Antibody Fv design against the Gnk2-homologous domain of Arabidopsis cysteine-rich receptor-like protein kinase 22

The starting design was an antibody Fv set against a helical face of the Gnk2-homologous domain of cysteine-rich receptor-like protein kinase 22 from Arabidopsis thaliana. All structures and effects described here were computed from models of the binding interface, and none was measured.

Target: IEPQYLVLNTATIASDLTDFKNIWEDLTSRTITAASAARSTPSSSDNHYRVDFANLTKFQNIYALMQCTPDISSDECNNCLQRGVLEYQSCCGNNTGGYVMRPICFFRWQLFTF

Starting design: VH: QVQLQESGPGLVAPSQSLSITCTVSGFSLTSYTVNWVRQPPGKGLEWLGMIYRSGDTHYNSALKSRLSISKDNSKSQVFLKMNSLHTDDTARYYCARRSSYLMDYWGQGTTLTVSS VL: DIVLTQSPASLSASVGETVTITCRASGNIDKFLAWYQQKQGKSPQLLVYSASKLEDGVPSRFSGSGSGTQYSLKINSLQPEDFGSYYCQHYGLNKATFGGGTKLEIK

Folding the sequences together gives this model.
Amino acid sequence: IEPQYLVLNTATIASDLTDFKNIWEDLTSRTITAASAARSTPSSSDNHYRVDFANLTKFQNIYALMQCTPDISSDECNNCLQRGVLEYQSCCGNNTGGYVMRPICFFRWQLFTF
Amino acid sequence: QVQLQESGPGLVAPSQSLSITCTVSGFSLTSYTVNWVRQPPGKGLEWLGMIYRSGDTHYNSALKSRLSISKDNSKSQVFLKMNSLHTDDTARYYCARRSSYLMDYWGQGTTLTVSS
Amino acid sequence: DIVLTQSPASLSASVGETVTITCRASGNIDKFLAWYQQKQGKSPQLLVYSASKLEDGVPSRFSGSGSGTQYSLKINSLQPEDFGSYYCQHYGLNKATFGGGTKLEIK
């Protein structure tokens, strides 16, 4: 099992934000898929990196960043990021931001742009 | 109250296509992911796939080439389509709501028999 | 892909007995494991999630445990309504995997 580190913003999500967990799960799932996919251009050095967002309310977005080291496969990146997201959600999913650092991948989310 | 109800054709010939509808109430498809699961007679549960609130879909890799999940949010309906049926596809088909990655509410299921 | 192996495939027990059902994963699943009960002729119902947390309304005679690759469901003081099939499930963002099931018959 690879070592991992969690760093959390201790503020919590406002109580009137319905659907937060479901929107967060959707956002993280598609951002992982995009980050782990191989680029269509072989010369690109930017494989395994993606920033994306979702609307939480009309005036509030949530933002996610997913990243893996460039030397691993799409499947390895996908698995690493998915494990990080699951671990974060099981402990910490109501915070207003946080990140997970693992040896070969990194996941961060927050209420503002990167 | 949360409810899911599956409806389908009951009996289908081999090589044909299946279409099963899951009608939901007590929650919105714009808020929740829905799973499809099947159970052959006398056997265990097999996950088929899911559709996120956004419409993004994911499938059991062994069946992906034959499956399609879609939905109509305004009608509160989720659709499972499966092509190229064979007798091994005979099973009870369930839809189930996802909450926190888990299947917290299930429909009663609908039986599909694939037979000549 | 993770494969879940349940054992035993079936068992019989008397009312009042305690039984344990096991679920072994082909790789570490970090307690992302649930247990479902399916009574005869009914749809499955969630019992346990996160390996050991009981779903609301589930009797306290049910308990889950385990970590890594080894997980168990224990049913203390079996009741007649407990007969049926039990399934473990590994869950994740974009897929779900069920064990083969354990059929529990009450003598």

Residues are numbered sequentially along each chain. H: and L: mark the binder's heavy and light chains, and residues without a prefix belong to the target. The heavy chain lay mainly along the helix carrying Asn22, Glu25 and Asp26, while the light chain mainly met the helix carrying Arg83 and Leu86.

The first candidate changed L:Phe32 to Gly in CDR-L1, where the ring had rested against Leu86. It underperformed the starting design in silico by a wide margin. No reliable binding pose emerged, probably because glycine left nothing to cover the hydrophobic leucine.

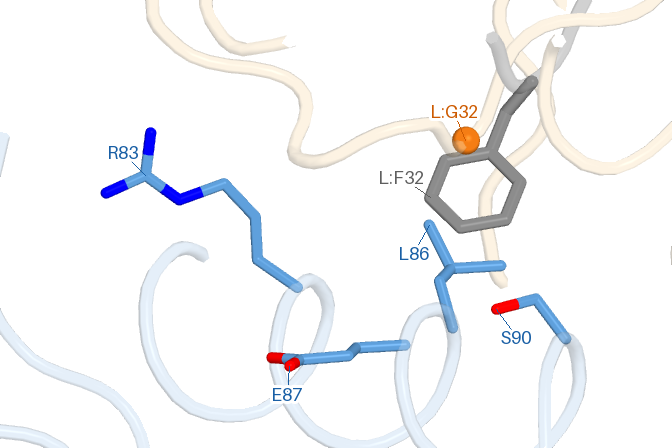
L:Phe32 to Gly near Arg83, Leu86, Glu87 and Ser90, with the old side chain in gray, the new residue in orange and the target in blue. Dashes in these pictures mark polar contacts in a single prediction; the description keeps to bonds found in a majority of the models.

Next, H:Ser54 to Asp in CDR-H2 was paired with H:Ser100 to Gly in CDR-H3. H:Ser54 had hydrogen-bonded to Asp26 through backbone and side chain, whereas H:Ser100 only grazed Lys21 and Glu25. The pair badly underperformed the start, and its placement was uncertain. A carboxylate facing Asp26 would be expected to repel it, though the glycine may also have contributed.

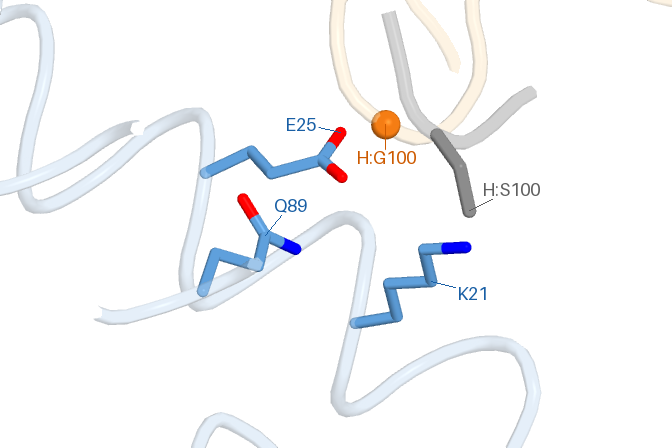
H:Ser100 to Gly near Lys21, Glu25 and Gln89.

H:Arg53 to Asn altered a CDR-H2 residue that lay across Asn22, Ile23 and Asp26. This candidate outperformed the start in silico and became the best design so far. The asparagine sat against Asp26 and hydrogen-bonded to it, and H:Tyr101 gained a hydrogen bond to Gln89. A short, well-placed amide seemed to suit Asp26 better than a long arginine that had formed no salt bridge.

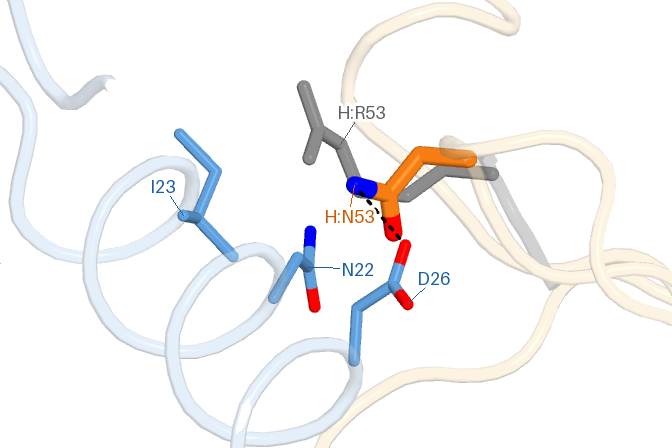
H:Arg53 to Asn beside Asn22, Ile23 and Asp26.

On that background, H:Tyr52 to Glu and H:Ser54 to Thr were made together. The tyrosine had covered Glu25, Asp26 and Ser29, and the serine was hydrogen-bonded to Asp26. The result heavily underperformed the best design so far, with no dependable pose. Swapping a ring for a negative charge beside acidic residues was a plausible cause, but threonine's added methyl could not be ruled out.

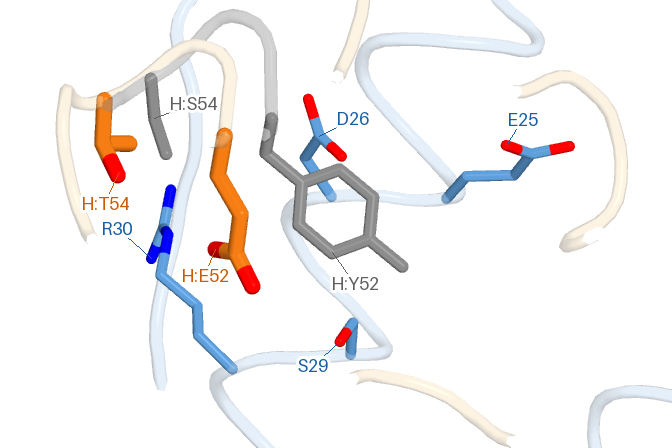
H:Tyr52 to Glu and H:Ser54 to Thr facing Glu25, Asp26, Ser29 and Arg30.

L:Phe32 to Met replaced the ring that now touched both Leu86 and Glu87. It underperformed in silico. Methionine kept the Leu86 contact but lost Glu87, suggesting that a flexible hydrophobic chain only partly stood in for a broad, flat one.

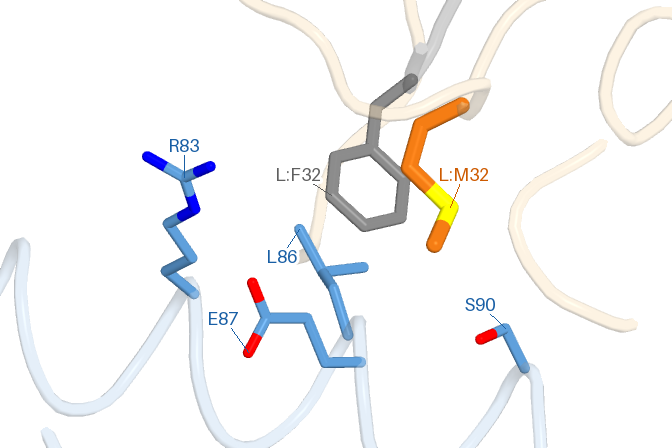
L:Phe32 to Met near Arg83, Leu86, Glu87 and Ser90.

Another candidate combined H:Tyr52 to Gln with L:Phe32 to Leu, replacing the rings over Glu25, Asp26 and Ser29 and over Leu86 and Glu87. It underperformed severely and could not be placed with confidence. Lost aromatic surface was a likely reason, although the share of each mutation was unknown.

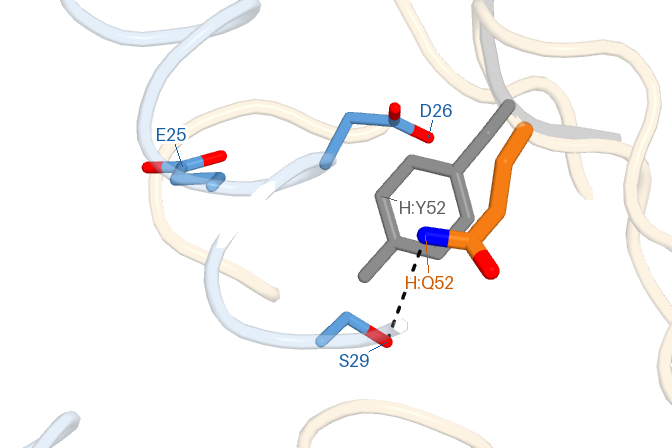
H:Tyr52 to Gln beside Glu25, Asp26 and Ser29.

H:Tyr101 to Arg changed the CDR-H3 residue that spanned the helices, touching Glu25 and Leu86 and hydrogen-bonding to Gln89. In silico, the arginine underperformed the tyrosine. It still reached those residues and added a salt bridge to Glu25, but L:Asp30 no longer packed against Arg83, nor L:Leu93 against Leu86. The new charge pair apparently did not make up for looser light-chain packing.

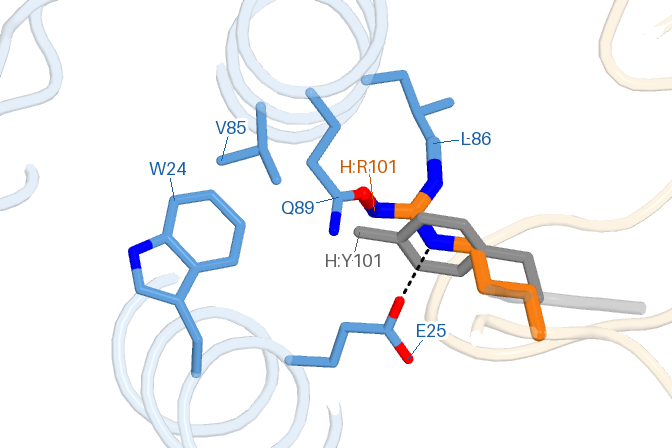
H:Tyr101 to Arg among Trp24, Glu25, Val85, Leu86 and Gln89.

H:Tyr32 to Trp in CDR-H1 came with L:Asp30 to Tyr in CDR-L1. The old tyrosine had touched Thr18 and Asn22, and the aspartate had formed a salt bridge with Arg83. Together they outperformed the best design so far in silico, and both were carried forward. H:Trp32 rested on Asn22, L:Tyr30 lay against Arg83 and hydrogen-bonded to it, and H:Tyr101 lost its hydrogen bond to Gln89. Larger rings may have buried more surface, but neither mutation was tested alone.

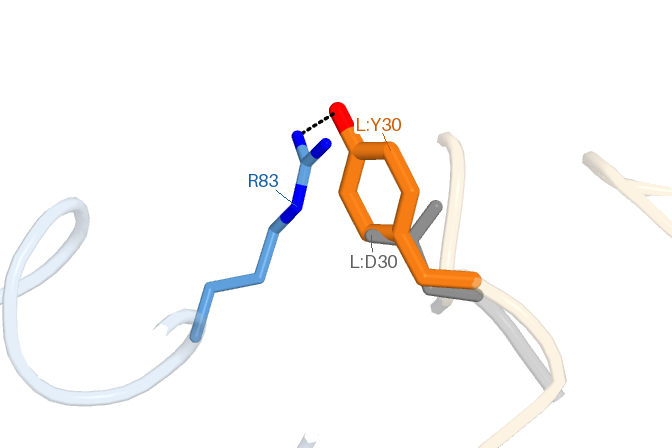
L:Asp30 to Tyr beside Arg83.

H:Ser54 to Lys put a positive charge in place of the hydroxyl bonded to Asp26. This greatly underperformed the new best design. The lysine touched Asp26 without hydrogen bonds or a salt bridge and came close to the like-charged Arg30. Lost bonding and repulsion probably outweighed the contacts gained elsewhere.

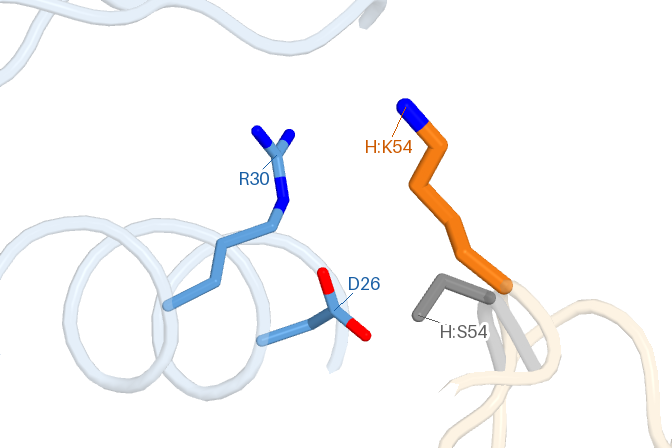
H:Ser54 to Lys near Asp26 and Arg30.

L:Lys53 to Arg in CDR-L2 and L:Gly92 to Val in CDR-L3 changed residues that only brushed Ser90 and Leu86, respectively. The combination underperformed in silico. The arginine stayed marginal, the valine settled against Leu86, and hydrogen bonds to Ser29 and Gln82 appeared elsewhere, while H:Tyr52 left Glu25. These contacts did not clearly explain the decline.

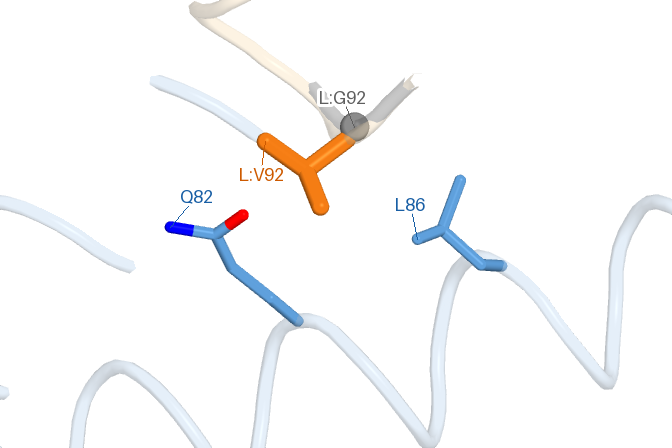
L:Gly92 to Val near Gln82 and Leu86.

H:Arg98 to Leu replaced the CDR-H3 residue that formed a salt bridge with Glu25. It underperformed by a large margin. Leucine found no stable contact with the target and H:Tyr52 slipped off Glu25, which pointed to the charge pair as an anchor.

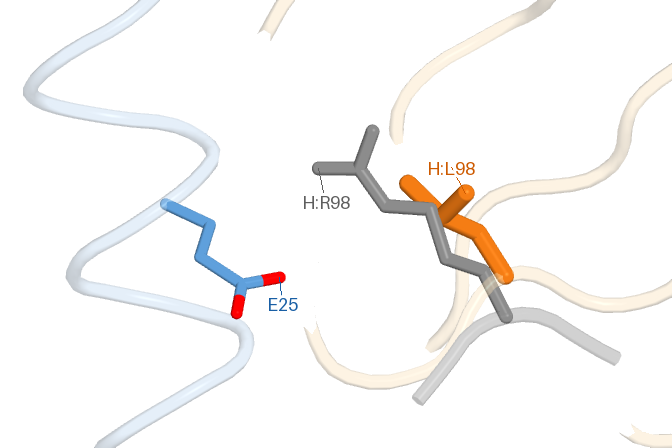
H:Arg98 to Leu near Glu25.

H:Asn53 to Tyr was combined with H:Ser100 to Gly. The asparagine had hydrogen-bonded to Asp26, and the serine lay at the fringe of Glu25 and Gln89. In silico, this candidate sharply underperformed. The tyrosine spread over Asn22, Ile23 and Asp26 without that hydrogen bond, much as arginine had, and H:Ser54 lost its backbone bond to Asp26. Bulk may have disturbed the loop, though the glycine, still only skimming Glu25, could also have loosened CDR-H3.

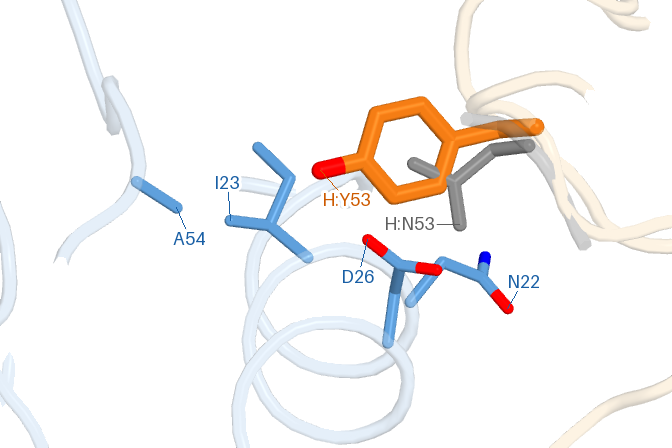
H:Asn53 to Tyr beside Asn22, Ile23 and Asp26.

H:Ser54 to Ala removed only the hydroxyl that bonded to Asp26. The design underperformed drastically in silico. Alanine scarcely reached Asp26 or Arg30, and the backbone hydrogen bond vanished along with the one from H:Asn53. The serine thus appeared to hold the surrounding network in place.

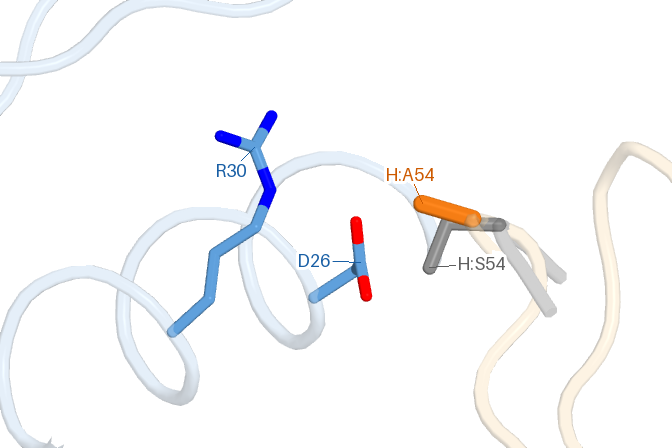
H:Ser54 to Ala near Asp26 and Arg30.

H:Arg98 to Tyr exchanged the salt-bridge partner of Glu25 for a neutral, polar ring. It strongly underperformed the best design so far. The tyrosine touched and hydrogen-bonded to Glu25, but H:Asn53 and the H:Ser54 backbone lost their bonds to Asp26. Taken with the leucine result, this suggested that the position needed arginine's charge and reach.

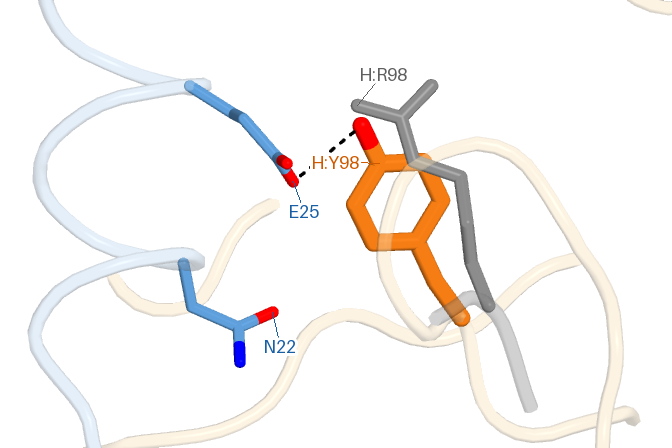
H:Arg98 to Tyr near Asn22 and Glu25.

H:Tyr52 to Met and L:Phe32 to His again replaced the residues covering Glu25, Asp26 and Ser29 on one helix and Leu86 and Glu87 on the other. This pairing underperformed by a wide margin in silico and gave no trustworthy pose. Flexible methionine and the smaller, polar histidine may have covered those surfaces poorly, but their effects could not be separated.

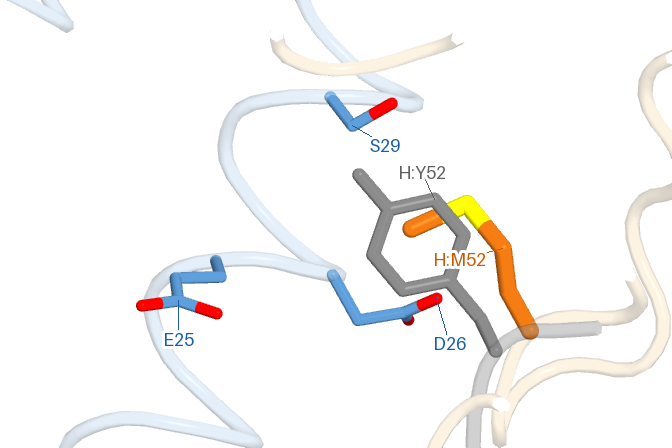
H:Tyr52 to Met beside Glu25, Asp26 and Ser29.

The best design overall carried H:Arg53 to Asn, H:Tyr32 to Trp and L:Asp30 to Tyr. It far outperformed the start in silico, and its interface was predicted with moderate confidence.

Final design: VH: QVQLQESGPGLVAPSQSLSITCTVSGFSLTSWTVNWVRQPPGKGLEWLGMIYNSGDTHYNSALKSRLSISKDNSKSQVFLKMNSLHTDDTARYYCARRSSYLMDYWGQGTTLTVSS VL: DIVLTQSPASLSASVGETVTITCRASGNIYKFLAWYQQKQGKSPQLLVYSASKLEDGVPSRFSGSGSGTQYSLKINSLQPEDFGSYYCQHYGLNKATFGGGTKLEIK

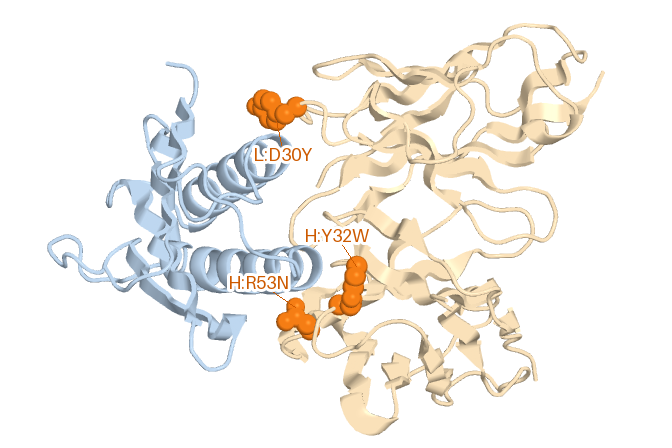
The final complex, with the target in pale blue, the binder in pale orange and the side chains that differ from the start as orange spheres.

Against this target, the predictions favored compact hydrogen-bond donors at Asp26, supplied by H:Asn53 and H:Ser54, and a salt bridge from H:Arg98 to Glu25. They favored aromatic cover from H:Tyr101 across the helices and L:Phe32 over Leu86, and probably from H:Tyr52, which was only ever changed alongside other residues. H:Trp32 on Asn22 and L:Tyr30 on Arg83 were supported as a pair. H:Ser31, L:Leu93 and L:Asn94 also contacted the target but went untested. The models argued against charge or loss of the hydroxyl at H:Ser54, bulk at H:Asn53, neutral replacements for H:Arg98, and giving up the central aromatic rings, even for a new salt bridge.